# Editing a minibinder against an archaeal 6-pyruvoyl tetrahydropterin synthase family protein

The starting design is a 63-residue minibinder with no reliably predicted position on its target, an archaeal protein of the 6-pyruvoyl tetrahydropterin synthase family. All structures and binding outcomes here are computed, not measured.

Target sequence: MIGYIRIDGWKAGIKFSAAHIIPEYEKCGRLHGHSYAIHAKVYGNPNEKGIIMDFIHLKNSLKEIAEELDHKILIPEKHKSVKVKKIDDYVELINNGKRYLFPKEDCAFLPVSSTSAESLAHYIADRLACKINEKNITEIEIGLDEGQGQGAWVKRRIEQ

Starting design: GDDDNDDDYKYEVVYFLDLDGENGAEKAAKRYKREQKALRKFLKEKFGDPNAKIKFIPEIFKN

Computed backbone of the complex, before any changes:
Amino acid sequence: MIGYIRIDGWKAGIKFSAAHIIPEYEKCGRLHGHSYAIHAKVYGNPNEKGIIMDFIHLKNSLKEIAEELDHKILIPEKHKSVKVKKIDDYVELINNGKRYLFPKEDCAFLPVSSTSAESLAHYIADRLACKINEKNITEIEIGLDEGQGQGAWVKRRIEQ
Amino acid sequence: GDDDNDDDYKYEVVYFLDLDGENGAEKAAKRYKREQKALRKFLKEKFGDPNAKIKFIPEIFKN
Repeated sequence: MIGYIRIDGWKAGIKFSAAHIIPEYEKCGRLHGHSYAIHAKVYGNPNEKGIIMDFIHLKNSLKEIAEELDHKILIPEKHKSVKVKKIDDYVELINNGKRYLFPKEDCAFLPVSSTSAESLAHYIADRLACKINEKNITEIEIGLDEGQGQGAWVKRRIEQ
Repeated sequence: GDDDNDDDYKYEVVYFLDLDGENGAEKAAKRYKREQKALRKFLKEKFGDPNAKIKFIPEIFKN
């Protein structure tokens, strides 16, 4: 029988704070930040011990992902118009003629075309899928809240 | 140079102030001072522009 287990990111403390630029919404390239929480549902058949996935393993995997994004400027490496250069200890980002300099250590370089909540949730789902070794798991859902009461949810199949 | 233009900041520089945890405010202040010094050195050495007008945008995050 297929069921799921879930993590509520706010209650479990699976949170991070990050900043980003969304070029499509801002002609001047305004930087802004959010407090995020990561929610998860993991679908599968219980194993012979009646377990879909160890909650400690799931929580730690999500915390690792959150820590990689926490206190970071999220850089979309696959964005079609944002220009990014890494120069010594700095990152130069040019969007719509405006130049930003970020300390490189404050940046998370993501293989994404956008840093919207949906795109980030998909990225997080991909990262979690890479940490899942349990053969009885078939699908995951990731919810990413941008502060109170709003977020995006995505589904990802676990391919065999 | 002449910096009368309303758009006279040549760079917008962002770094984080993490006020959480033990001695968070002290750590943030030390980071701010260090980053200003490092940035001026970087601008001098890599861009030849040590006196560029810079808009600092500190970000404060709470978890």

Each candidate makes one edit to the best design so far, and only improvements are carried forward. Edited residues always belong to the binder.

## Glutamate in place of Leu43

How does a candidate with glutamate in place of Leu43 stack up against the starting design?

Result: Behind it in predicted binding. Neither design has a reliable pose from which to read contacts. The edit puts a charge at a hydrophobic position in the binder's helix, which may disturb local packing.

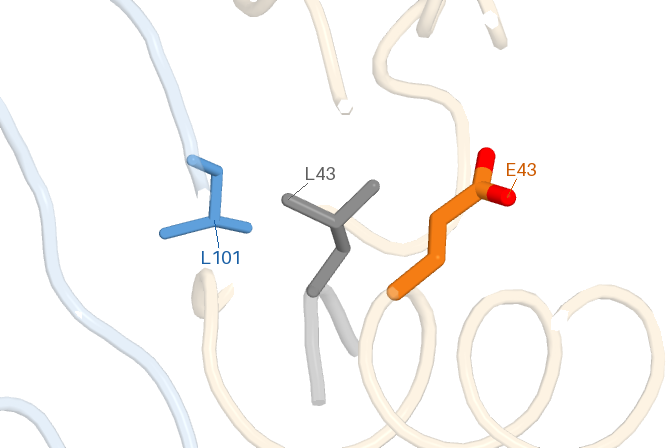
Glutamate (orange) in place of Leu43 (gray), with target Leu101 in blue. Throughout, dashed lines are the polar contacts of just the one model drawn; some don't hold up in repeat predictions, and the text doesn't count them.

## Isoleucine in place of Leu43

Does isoleucine in place of Leu43 impair binding?

Result: Yes, predicted binding is impaired. The pose remains uncertain. Since both a charged and a hydrophobic replacement fall behind, this helix position may depend on leucine's particular shape.

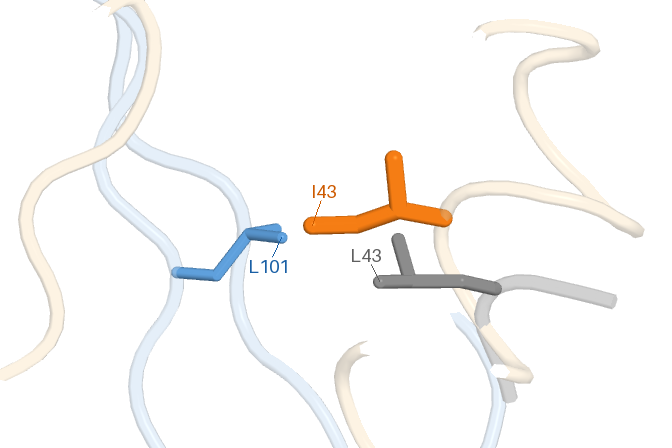
Isoleucine in place of Leu43, with target Leu101.

## Serine in place of Asp18

Where does serine in place of Asp18 land relative to the starting design?

Result: On par in predicted binding, so aspartate stays. Removing this loop's negative charge makes no clear difference, and the binder still has no settled position.

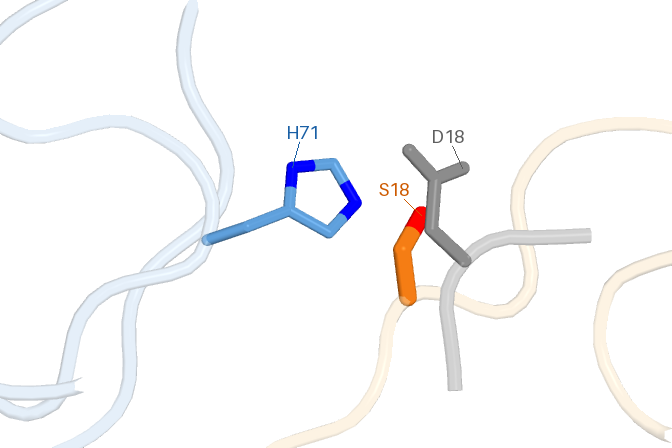
Serine in place of Asp18, with target His71.

## Glutamate in place of Phe42

Is glutamate in place of Phe42 an improvement for binding the target?

Result: No, it is a predicted step backward. Trading an aromatic ring for a carboxylate may cost the helix useful hydrophobic surface, though there are no dependable contacts to confirm this.

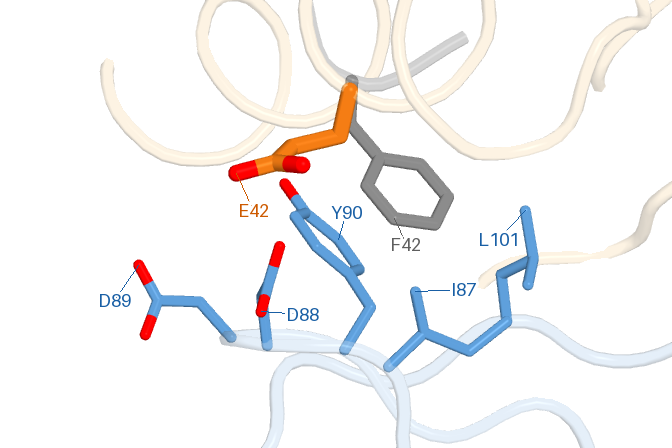
Glutamate in place of Phe42, with target Ile87, Asp88, Tyr90 and Leu101.

## Glutamine in place of Lys10

How does glutamine in place of Lys10 stack up against the starting design?

Result: Behind it in computed binding. This loop position stays polar but loses its positive charge. With both poses uncertain, the cause is unresolved.

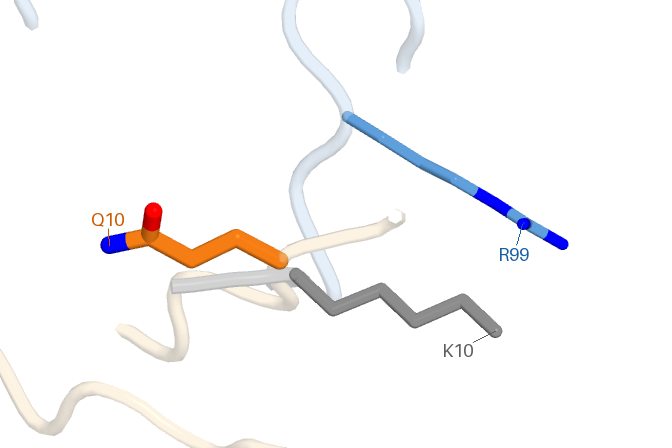
Glutamine in place of Lys10, with target Arg99.

## Asparagine in place of Arg31

Does asparagine in place of Arg31 impair binding?

Result: Yes, binding is predicted to suffer, and the starting design remains the best so far. A long, positive helix residue becomes short and neutral, but neither pose is reliable enough to show what is lost.

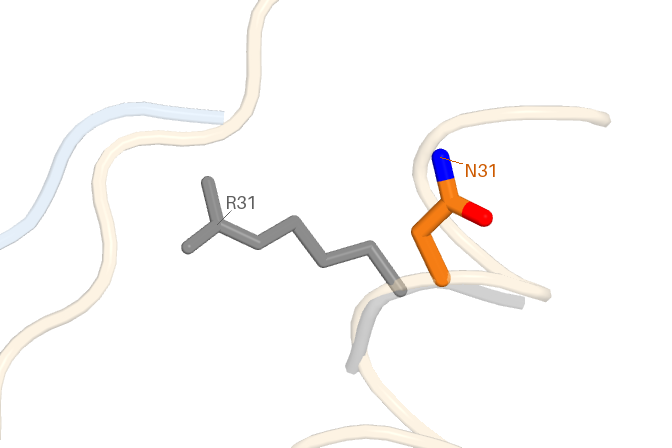
Asparagine in place of Arg31, with the old binder laid onto the new pose and no target residue close enough to draw.

## Valine in place of Phe16

Where does valine in place of Phe16 land relative to the starting design?

Result: Above it in predicted binding, and the edit is carried forward. The binder now takes a well-defined position. Val16, on its first strand, rests against target His71, Ile73 and Asp106 and forms a backbone hydrogen bond to Asp106. Valine suits strands and may fit where the larger ring could not.

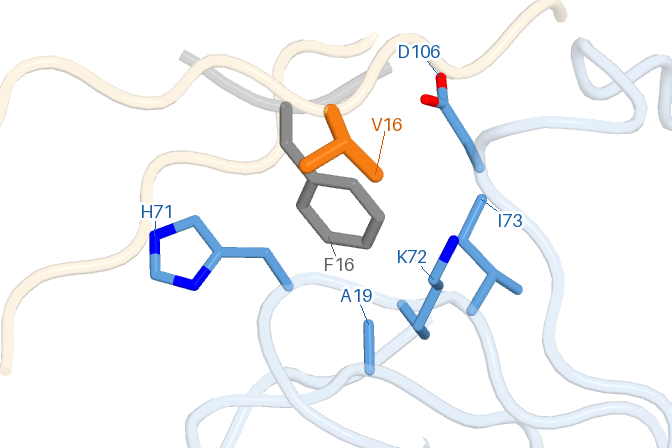
Valine in place of Phe16, with target Ala19, His71, Lys72, Ile73 and Asp106.

## Arginine in place of Glu12

Is arginine in place of Glu12 an improvement over the best design so far?

Result: Yes, a large predicted improvement, and Arg12 joins Val16. Glu12, in the first strand, lies against target Tyr100 and shares backbone hydrogen bonds with target Arg99 and Leu101. Arginine keeps all this and adds packing against target Lys98. Its long side chain may help secure the paired strands, but it also brings like charges together, so the contacts do not fully explain the gain.

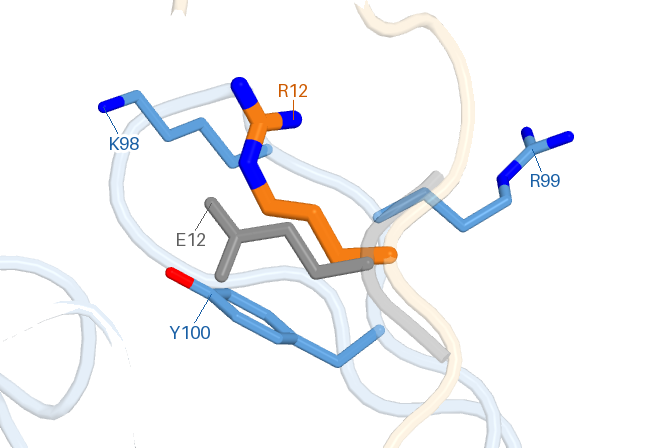
Arginine in place of Glu12, with target Lys98, Arg99 and Tyr100.

## Leucine in place of Ile57

How does leucine in place of Ile57 stack up against the best design so far?

Result: Behind it in predicted binding. Ile57, on the second strand, sits against Gly29 in a target loop, whereas leucine makes no consistent target contact. Shifting the side chain's branch point seems to spoil that fit, and a new contact between binder Phe47 and target Leu101 does not compensate.

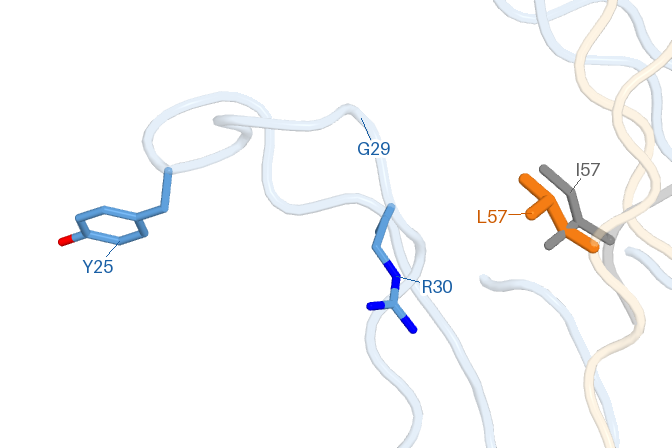
Leucine in place of Ile57, with target Tyr25, Gly29 and Arg30.

## Glutamine in place of Glu35

Does glutamine in place of Glu35 impair binding?

Result: Yes, modelled binding is impaired. From the helix, Glu35 hydrogen-bonds to target Tyr90 and lies against both that ring and target Pro103, although it is near the like-charged target Glu105. Glutamine only grazes these residues. Binder Arg34 also loses its salt bridge to Glu105, and binder Val16 its contact with target His71. These losses apparently outweigh any relief from repulsion.

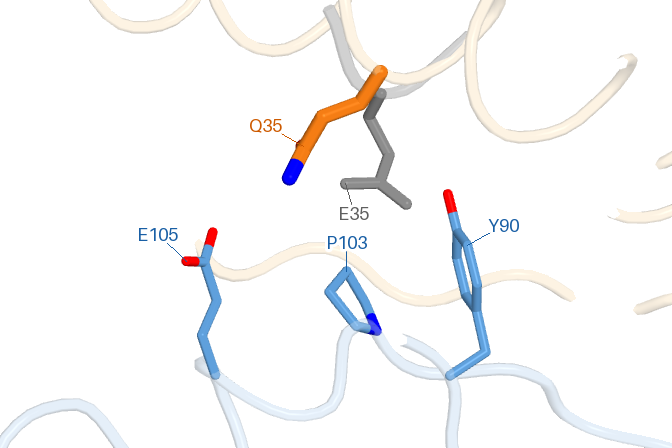
Glutamine in place of Glu35, with target Tyr90, Pro103 and Glu105.

## Asparagine in place of Arg31, with Val16 and Arg12 present

Where does asparagine in place of Arg31 land relative to the best design so far, which now carries Val16 and Arg12?

Result: Far below it in predicted binding. Arg31 forms salt bridges with target Glu105 and Asp106, while asparagine has no lasting contact with the target. Binder Arg34 loses its salt bridge too, and binder Glu35 loses its hydrogen bond and packing with target Tyr90. Arginine's reach and charge probably anchor this stretch of helix to the acidic patch.

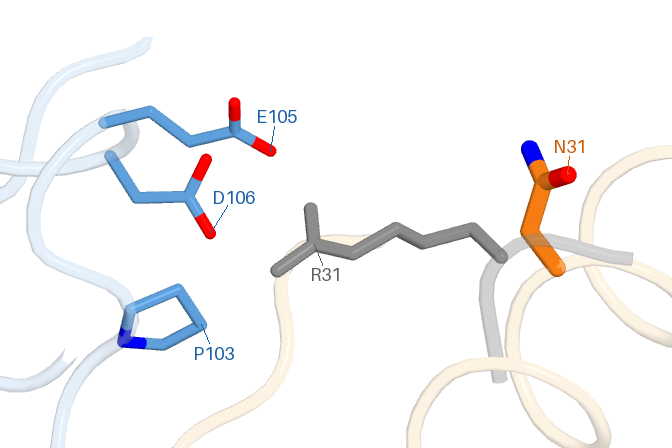
Asparagine in place of Arg31, with target Pro103, Glu105 and Asp106.

## Glutamine in place of Asp18

Is glutamine in place of Asp18 an improvement over the best design so far?

Result: No, the prediction is a step backward. Both side chains touch target His71 from the binder's loop. Elsewhere, binder Phe47 gains contact with target Leu101, while binder Glu35 leaves target Pro103. Serine was tolerated in the starting design, so lost charge alone is a doubtful explanation, and the contacts offer no clear one.

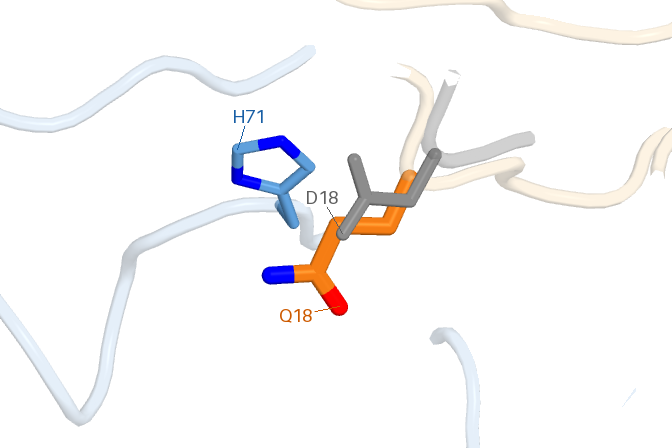
Glutamine in place of Asp18, with target His71.

## Alanine in place of Leu39

How does a candidate with alanine in place of Leu39 stack up against the best design so far?

Result: Ahead of it in predicted binding, so Ala39 is carried forward. This helix position keeps its backbone hydrogen bond to target Tyr90 but gives up leucine's packing against the ring. Binder Glu35 also stops packing against target Tyr90 and Pro103. Lost contacts do not explain a gain, though a smaller side chain might let the helix settle with less crowding.

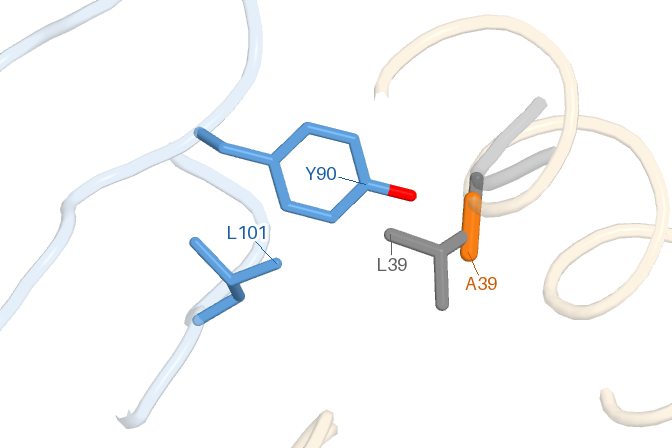
Alanine in place of Leu39, with target Tyr90 and Leu101.

## Tyrosine in place of Lys62

Does tyrosine in place of Lys62 impair binding?

Result: No, predicted binding is about the same, and lysine stays. In the loop at the binder's end, Lys62 only brushes target Ser17, and tyrosine makes similarly faint contact with target Ser17 and His71. Neither side chain seems engaged enough to matter much.

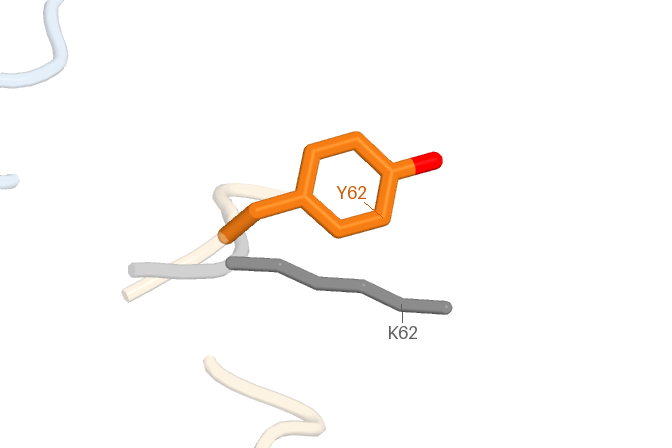
Tyrosine in place of Lys62, with no target residue close enough to draw.

## Phenylalanine in place of Val13

Where does phenylalanine in place of Val13 land relative to the best design so far?

Result: Below it in computed binding. Val13, on the first strand, meets target Leu101. Phenylalanine also reaches target Tyr90 and Pro103, but binder Glu35 loses its hydrogen bond to Tyr90. The ring may crowd the space where the binder's strand and helix meet the target.

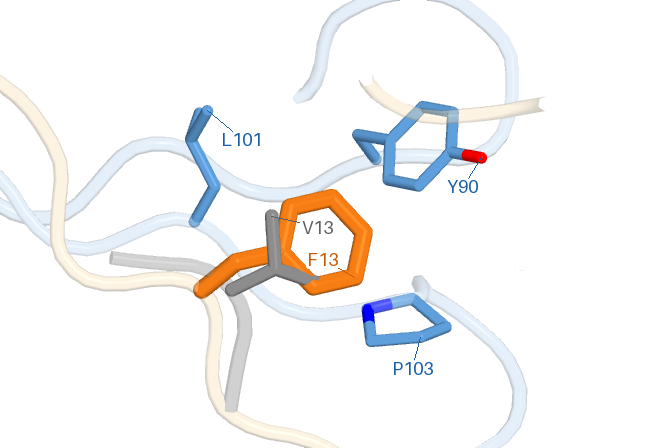
Phenylalanine in place of Val13, with target Tyr90, Leu101 and Pro103.

## Leucine in place of Val13

Is leucine in place of Val13 an improvement over the best design so far?

Result: No, it is predicted to be on par, so valine stays. Leucine keeps the contact with target Leu101 and adds target Tyr90. Binder Glu35 again loses its hydrogen bond, so that loss alone is unlikely to explain phenylalanine's setback. The site seems to tolerate a modest increase in size better than an aromatic ring.

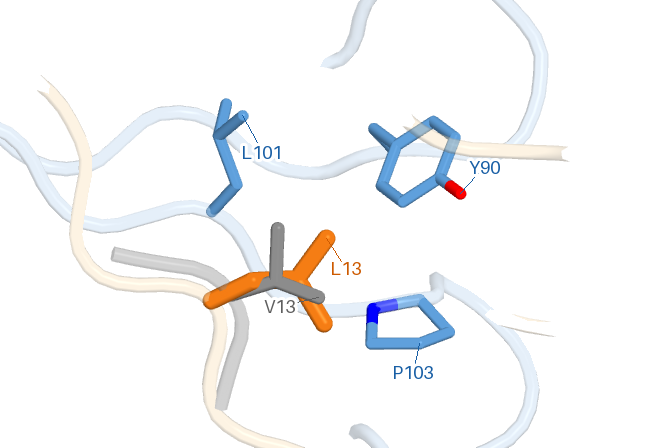
Leucine in place of Val13, with target Tyr90, Leu101 and Pro103.

## Isoleucine in place of Glu59

How does a candidate with isoleucine in place of Glu59 stack up against the best design so far?

Result: Ahead of it in predicted binding, and the edit is kept. Glu59, on the second strand, touches target Leu31, while isoleucine nestles among target Ala19, Leu31 and Ile73. Binder Ile57 gains contact with Leu31 as binder Val14 loses it, and binder Pro58 now meets target Arg30 and forms a backbone hydrogen bond with Leu31. A hydrophobic side chain likely suits this nonpolar patch better than a carboxylate, drawing the strand against the target loop.

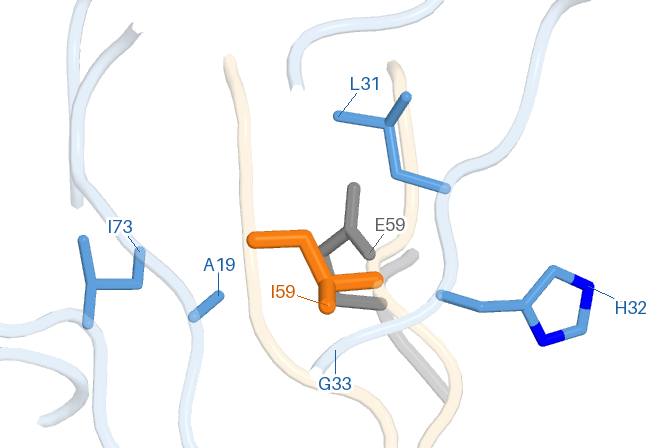
Isoleucine in place of Glu59, with target Ala19, Leu31, His32, Gly33 and Ile73.

## The final design

The best design overall has valine in place of Phe16, arginine in place of Glu12, alanine in place of Leu39 and isoleucine in place of Glu59. Its interface is confidently modelled, and its predicted binding is far better than that of the starting design.

Final sequence: GDDDNDDDYKYRVVYVLDLDGENGAEKAAKRYKREQKAARKFLKEKFGDPNAKIKFIPIIFKN

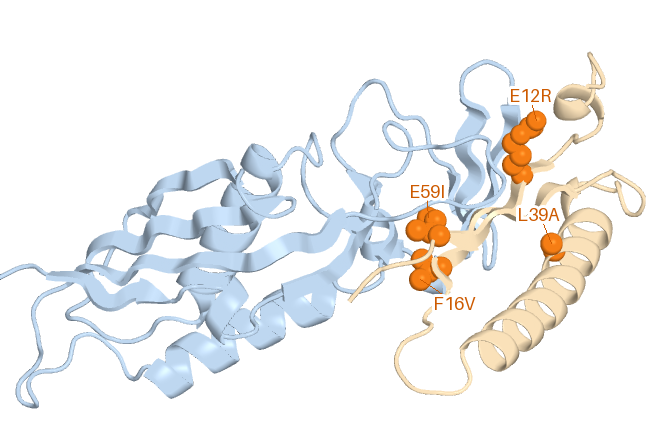
The whole final complex, with the target in pale blue, the binder in pale orange and the side chains that differ from the start as orange spheres.

## What this target wants from a binder

The predictions favor a binder strand that pairs with the target's backbone at Arg99 and Leu101, here through binder positions 12 and 14. Along it, they prefer arginine to glutamate at 12, valine or leucine at 13, and a compact valine at 16 beside target His71 and Ile73.

On the binder's helix, they favor Arg31, accompanied by Arg34, facing the acidic patch of target Glu105 and Asp106. Near target Tyr90, they prefer glutamate at 35 and a small alanine at 39. In the final model, binder Phe42 covers target Ile87, Tyr90 and Leu101, and binder Lys46 forms a salt bridge with target Asp88.

Toward the binder's end, they favor isoleucine at 57 and 59 around target Leu31. Binder Pro58 and Ile60 make backbone hydrogen bonds to that loop, and binder Phe61 lies against target Ala19 and His71, though no candidate tests these residues.

The predictions argue against phenylalanine at binder positions 13 or 16, glutamate at 42, 43 or 59, and neutral amides at 10, 18, 35 and especially 31. Even exchanging leucine and isoleucine at 43 or 57 lowers predicted binding, which suggests that shape matters here as well as hydrophobicity.